Substitutions in a nanobody designed against a DUF4440 domain-containing protein

The target is a DUF4440 domain-containing protein from Bacteroidales: MSILPFRRWLNAFLLFIPFSMAMDNMETDKAEISRCYRELYRCMIDKDTTGLGRLLDNGFVLVHMTGMRQSKQEFQRYIANGTLNYYSCNDTRLDIKVNGRQANCTGKSEVNAAVFGGKRHTWNLQLDIDFRKEDWRWLMTKATASVY

The starting nanobody, numbered sequentially rather than by an antibody scheme, is: QVQLVETGGGLVQPGGSLRLSCTASGFTKSVDVDNWVRQAPGKGLEWLSGISLDGTNKYYADSVKGRFTISRDNAKNTLYLQMNSLQPDDTAVYFCAKLVPIKTKNNKPKFKLIWGQGTQVTVSS

Predicted structure:
Amino acid sequence: MSILPFRRWLNAFLLFIPFSMAMDNMETDKAEISRCYRELYRCMIDKDTTGLGRLLDNGFVLVHMTGMRQSKQEFQRYIANGTLNYYSCNDTRLDIKVNGRQANCTGKSEVNAAVFGGKRHTWNLQLDIDFRKEDWRWLMTKATASVY
Amino acid sequence: QVQLVETGGGLVQPGGSLRLSCTASGFTKSVDVDNWVRQAPGKGLEWLSGISLDGTNKYYADSVKGRFTISRDNAKNTLYLQMNSLQPDDTAVYFCAKLVPIKTKNNKPKFKLIWGQGTQVTVSS
Repeated sequence: MSILPFRRWLNAFLLFIPFSMAMDNMETDKAEISRCYRELYRCMIDKDTTGLGRLLDNGFVLVHMTGMRQSKQEFQRYIANGTLNYYSCNDTRLDIKVNGRQANCTGKSEVNAAVFGGKRHTWNLQLDIDFRKEDWRWLMTKATASVY
Repeated sequence: QVQLVETGGGLVQPGGSLRLSCTASGFTKSVDVDNWVRQAPGKGLEWLSGISLDGTNKYYADSVKGRFTISRDNAKNTLYLQMNSLQPDDTAVYFCAKLVPIKTKNNKPKFKLIWGQGTQVTVSS
């Protein structure tokens, strides 16, 4: 069994990351940001504030379509206490741009929600989300809501 | 047809108080937070405060927190902004803003943020 040549080849290969592996890391980053967008809506729908805690940077700000700003803690509280109620998110279209350890996405979804004491409506909701990469994961630093 | 009318503006000395009112006509209900915004001379719109439709939650920009109080009277279909400790930097046209449904050809839901003509607040010695 020729283990030594194989292990030496793997070590040399790991020291010289090829261009194709660097491009795969870019596509891995885009896939992870897409997952973060879906996880954001899952947490909002399921009222999973612990999941929001893992997804959002401590300095996170949500800018509502009216211009109102919510901190990470305020957003988590409003999900938990029923000020913001999300029921479904469908027909998602994402545009993702990654630049090193920063990224942005524009997400357009049909979102069923009842907010601020209002009735349930289906919203054509756009989120423009800024991200930064910390260690092994992407954190949302800002989300700006509008309608499309 | 939807119309918002802001009233209660005027000239006040620094440290003074004003109460603004916003009355809505020609539509049923907004679908989101009802808001006060302002536009100072030569500047863009600044969001100040919002209130939930049932009045249980109130939200304030840091620039006005502690000085301004939003309230509503749903029986009168009226939104209020009590402004205390006014300073010259509060000089602006003040608008109420509501997010309302609009009709579309295909009955798909669309929403529009609407404002009235505004009311002038001037804080000067």

All structures and binding effects are computed rather than measured, and may be mistaken.

The first mutant carries P109A in CDR3, where the proline rests against target T122. By the model, it is about as likely to bind as the starting design, which is retained. Alanine hardly reaches T122, suggesting that this contact contributes little.

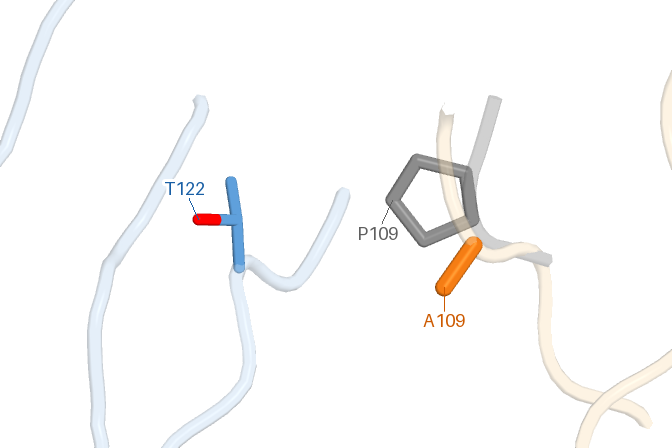
P109A beside target T122, with the old side chain gray, the new one orange and the target blue. The close-ups each come from a single predicted structure, whose polar contacts are dashed; a bond that most other predictions lack is treated as absent in the text.

D32M replaces a CDR1 aspartate that hydrogen-bonds to target H64 and lies against H64 and F116. Predicted binding becomes less likely. Methionine keeps only the F116 contact, and the hydrogen bonds from binder N35 to target T66 and from binder L53 to F116 also disappear. The polar link to H64 probably helps position the surrounding loops.

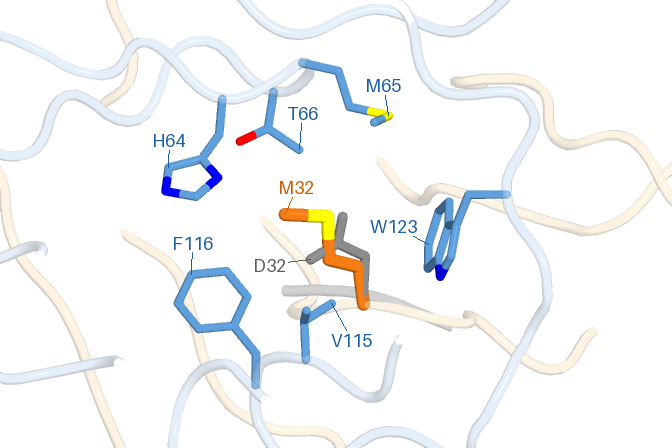
D32M with target H64, T66 and F116.

N35Y, S52N, K110G and L113F are combined. Binder N35 hydrogen-bonds to target T66 and S52 touches target F116, while K110 grazes target Y148 and L113 target M65 and T66. The model finds this mutant far less likely to bind. It yields no reliable placement, so contacts cannot identify the cause.

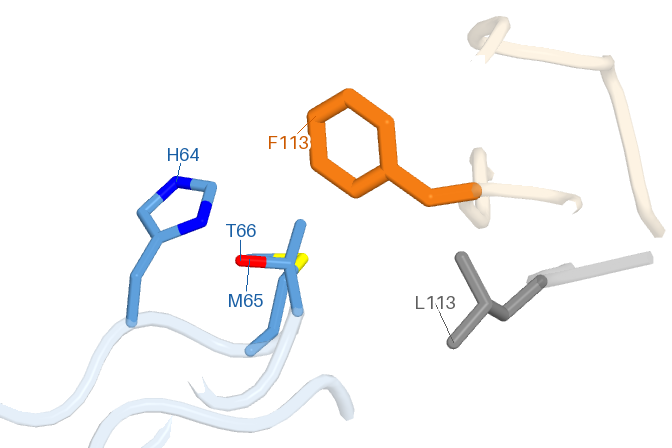
L113F with target H64, M65 and T66.

L113E changes only the CDR3 leucine lying loosely beside target M65 and T66. The modelled likelihood of binding falls sharply, and the nanobody has no dependable orientation. A charge may be poorly tolerated at this otherwise nonpolar position.

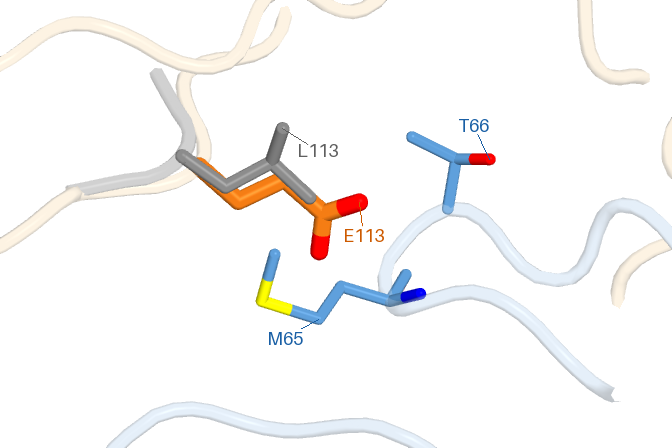
L113E with target M65 and T66.

V31S, N35G, S52L and F111M alter binder residues touching target H121 and W123 (V31 and F111), T66 (N35) and F116 (S52). Together they make binding far less likely in the model. No trustworthy complex emerges, and the individual effects cannot be separated.

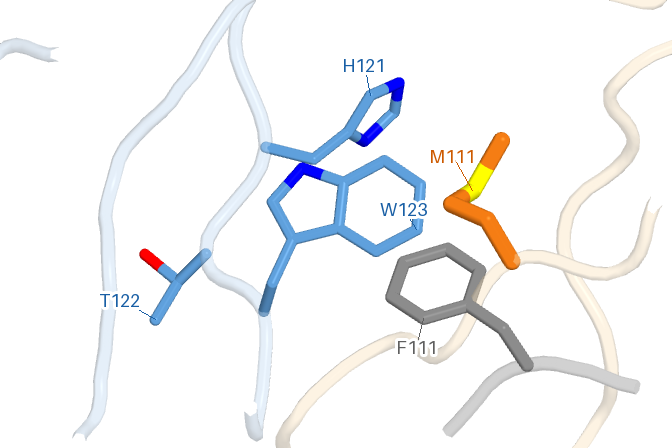
F111M with target H121, T122 and W123.

F111M alone replaces the CDR3 ring that lies against target H121 and W123. This mutant is far more likely to bind, by the model, and becomes the best design so far. Methionine keeps both contacts and adds a backbone hydrogen bond to target N124. Binder D32 now reaches target V115 and W123, and binder K110 reaches N124, although binder S52 loosens from target F116. Removing the rigid ring may let the loops settle closer. The preceding loss therefore appears to involve the accompanying substitutions.

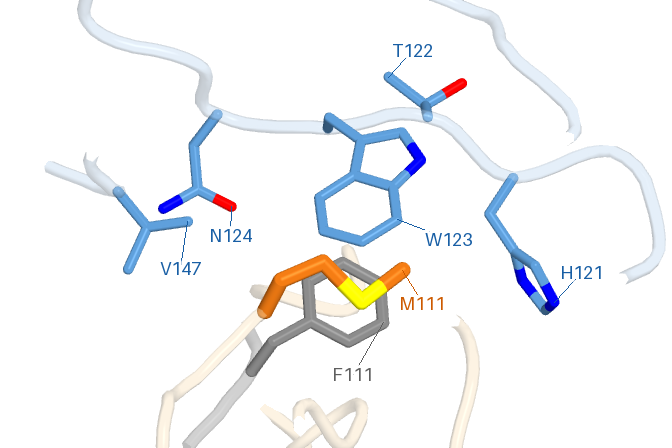
F111M with target H121, W123 and N124.

With M111 carried forward, K108R changes a CDR3 lysine that forms a salt bridge with target E110. The predicted chance of binding is essentially unchanged, and lysine stays. Arginine makes the same bridge, so either positive side chain seems to serve.

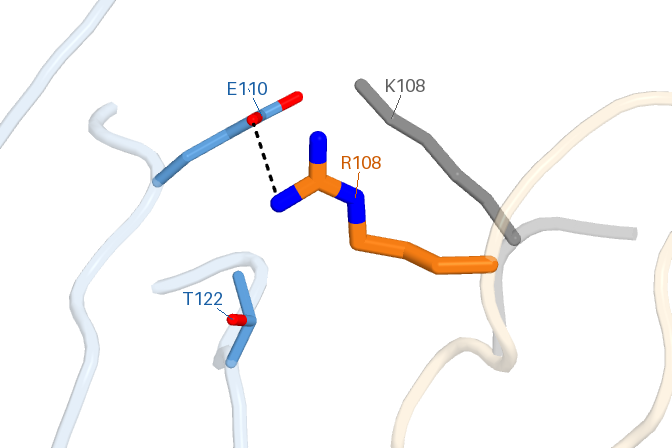
K108R with target E110 and T122.

V31I, D32E, N35S and L53R span CDR1 and CDR2. Binder V31 touches target H121 and W123, while D32, N35 and the L53 backbone hydrogen-bond to target H64, T66 and the F116 backbone, respectively. Binding is predicted to be far less likely than for the best design so far. I31 and E32 preserve their contacts, but S35 and R53 lose their hydrogen bonds, and R53 sits near target K119. The lost bonds and repulsion between positive charges are plausible causes, though neither is isolated.

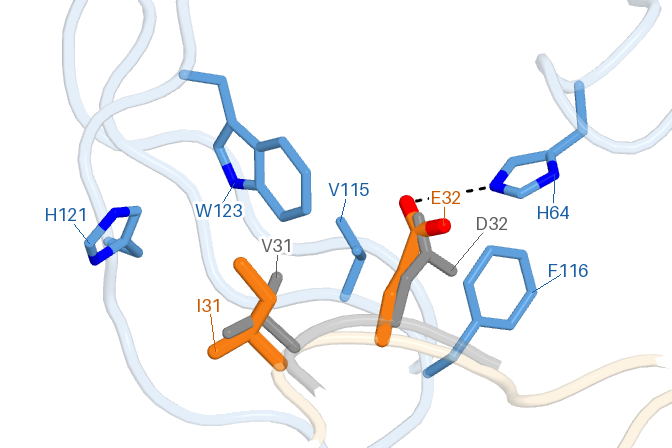
D32E and V31I with target H64, V115, F116, H121 and W123.

K108H, K110R, M111F and L113I all fall in CDR3. The original residues contact target E110 (K108), N124 and Y148 (K110), H121, W123 and N124 (M111), and T66 (L113). The model rates the combination much less likely to bind. The salt bridge becomes a hydrogen bond, R110 and I113 make only marginal contact, and F111 lacks the bond to N124. Restoring phenylalanine probably contributes, given the effect of F111M alone.

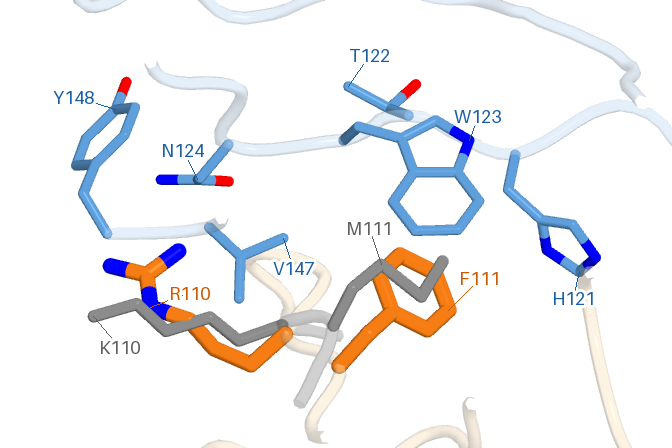
M111F and K110R with target H121, W123, N124 and Y148.

L99H replaces a CDR3 leucine nestled against target M65 and W123. The mutant is less likely to bind, by the model. Histidine touches the same residues, while binder D32 loses contact with target F116. These contacts explain little, but a polar ring may suit the hydrophobic neighbors less well than leucine.

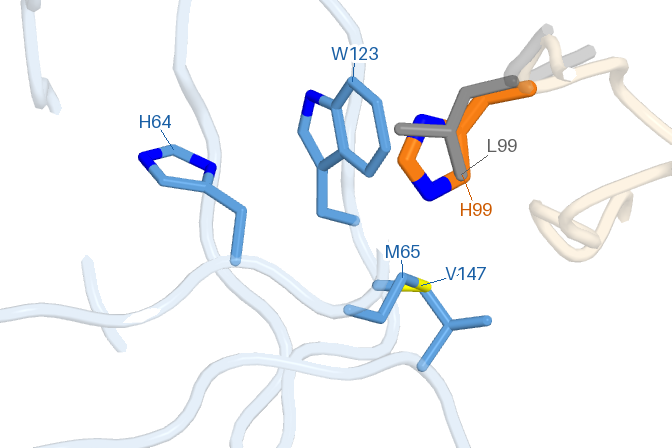
L99H with target M65 and W123.

S52L enlarges a CDR2 serine that only brushes target F116. Modelled binding becomes far less likely. Leucine makes fuller contact with F116, but binder Y59 separates from target Y78. The added contact may come at the cost of displacing the neighboring part of CDR2.

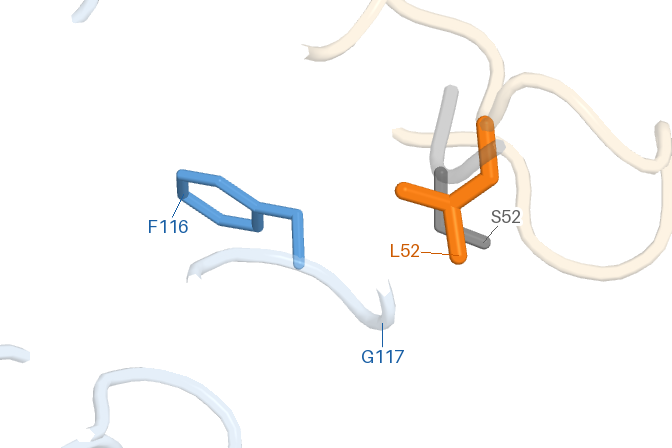
S52L with target F116 and G117.

V33I, S52D, K110V and L113I change two binder residues beside target F116, the lysine contacting target N124 and Y148, and the leucine on target T66. The computed result is a large drop in the likelihood of binding. Without a reliable arrangement of the complex, the cause remains unresolved.

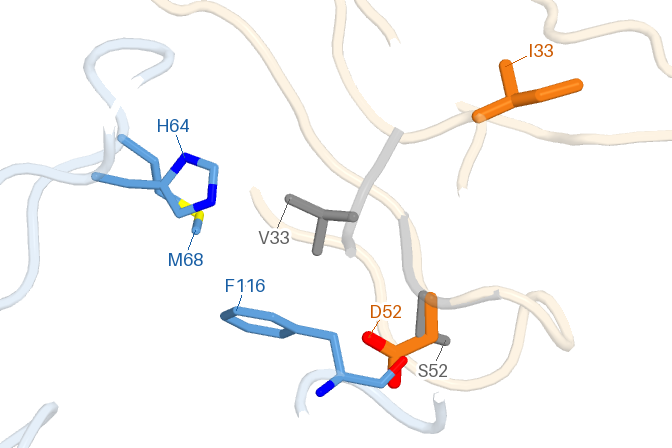
V33I and S52D laid onto the earlier design's pose, with target H64, M68 and F116.

S52I, Y59F, L99Y and M111T come together. Beforehand, binder S52 skims target F116, Y59 touches target M68, Y78 and F116, and L99 and M111 share target W123. This mutant is less likely to bind in the model. I52 presses against F116, but F59 loses Y78, Y99 loses target M65, and T111 hydrogen-bonds to target H121 instead of N124. Binder D32 also loses its bond to target H64. Any of these changes could contribute.

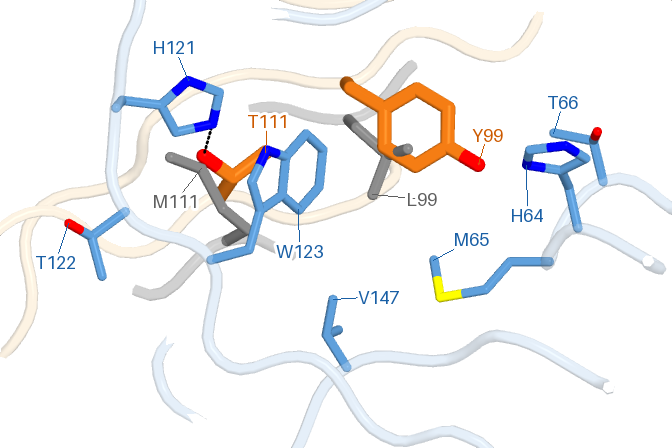
M111T and L99Y with target H64, M65, H121 and W123.

D32P, S52G, Y59L and L99A affect all three CDRs, at residues lying by target H64, F116, Y78 and M65, respectively. By the model, binding is far less likely. The nanobody cannot be placed with confidence; lost hydrogen bonding, reduced packing and altered backbone flexibility are all possible reasons.

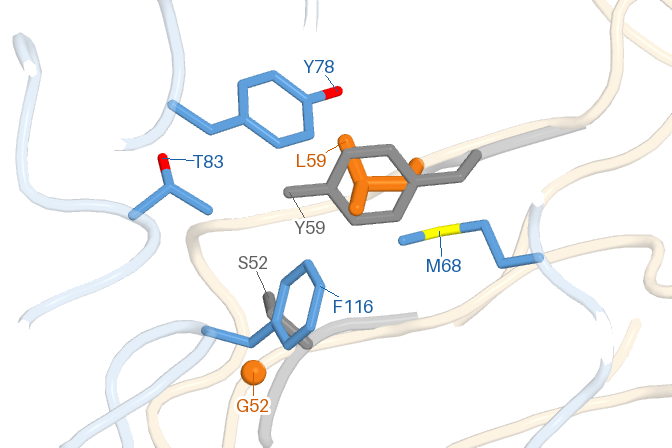
Y59L and S52G with target M68, Y78 and F116.

N35L, Y59F, K108N and M111T replace binder partners of target T66, Y78, E110 and W123, respectively. The predicted likelihood of binding drops steeply. No dependable structure is available to show which substitution matters most.

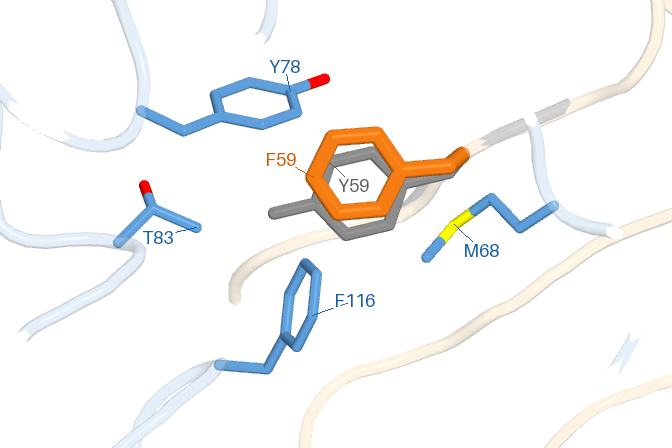
Y59F laid onto the earlier design's pose, with target M68, Y78 and F116.

L113Y puts an aromatic ring in place of the leucine resting on target T66. The model judges the mutant far less likely to bind. Tyrosine contacts target M65 and T66, but the nanobody shifts: binder N35 loses its hydrogen bond to T66, and framework W47 loses its contact there. The ring is probably too bulky for the original fit.

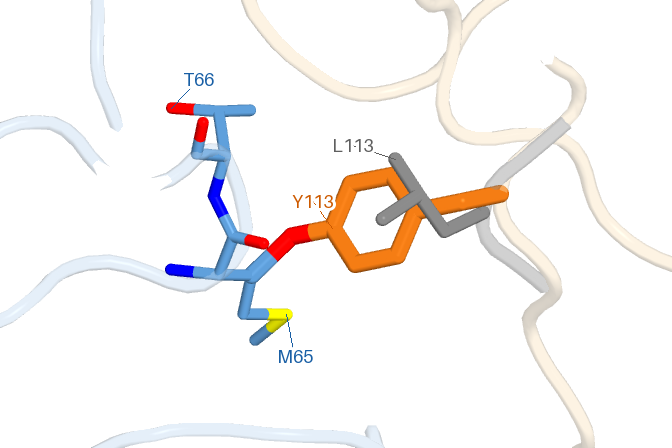
L113Y with target M65 and T66.

M111A shortens the methionine that touches target H121 and W123 and makes a backbone hydrogen bond to N124. Predicted binding is about as likely as before, and methionine is kept. Alanine retains only W123, but binder K108 gains a salt bridge with target D91, and binder S52 and P109 meet target F116 and T122. These gains may compensate, and the benefit of F111M seems to come mainly from removing the ring.

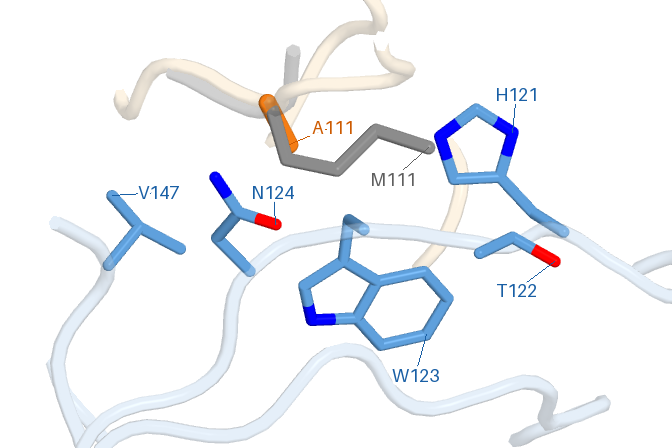
M111A with target H121, T122, W123 and N124.

V33M, G55V, K103E and K110Q are introduced together. Binder V33 touches target F116, G55 and K103 have no persistent partner, and K110 touches target N124 and hydrogen-bonds to the Y148 backbone. The mutant is more likely to bind, by the model, and becomes the best design so far. M33 reaches target M68 as well as F116, and binder S52 regains F116. V55 and E103 still lack steady contacts, and Q110 only grazes Y148. Binder D32 loses some packing, and binder N35 loses its hydrogen bond. Broader hydrophobic contact by M33 may outweigh these losses, but no mutant isolates it.

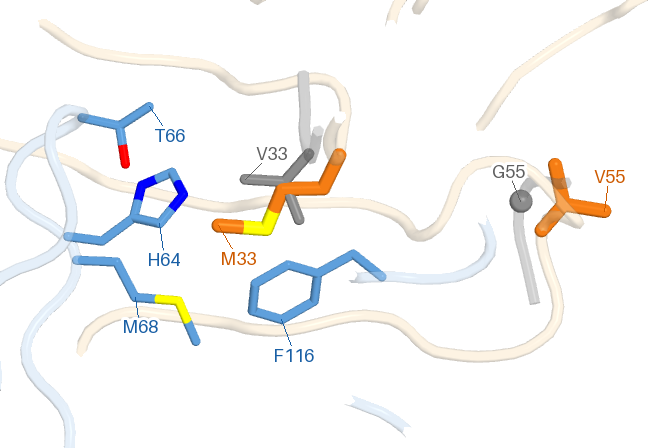
V33M and G55V with target H64, T66, M68 and F116.

The best design overall carries V33M, G55V, K103E, K110Q and F111M, has a confidently modelled interface, and is predicted to be far more likely to bind than the start: QVQLVETGGGLVQPGGSLRLSCTASGFTKSVDMDNWVRQAPGKGLEWLSGISLDVTNKYYADSVKGRFTISRDNAKNTLYLQMNSLQPDDTAVYFCAKLVPIETKNNKPQMKLIWGQGTQVTVSS

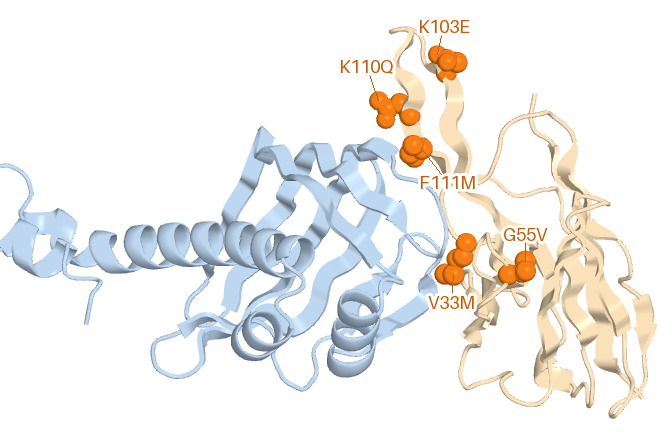
The final complex, with the target pale blue, the binder pale orange and the side chains that differ from the start as orange spheres.

The predictions favor a binder that covers two largely hydrophobic target patches. Binder M33, W47 and Y59 supply flexible or aromatic side chains around target M68, Y78 and F116, while binder V31, L99 and M111 supply nonaromatic, nonpolar ones around target M65, H121 and W123. The clearest gain is at position 111, where methionine is preferred to phenylalanine and alanine does about as well as methionine. Polar links complete the interface: binder D32 to target H64, the binder L53 backbone to target F116, and lysine or arginine at binder position 108 to target E110.

The predictions also favor keeping a small serine at binder position 52 and leucine at 113. They argue against methionine at 32, leucine at 52, histidine at 99, and glutamate or tyrosine at 113, and more tentatively against a positive charge at 53, near target K119. A larger side chain that adds a contact can still lower the modelled chance of binding when its neighbors lose theirs.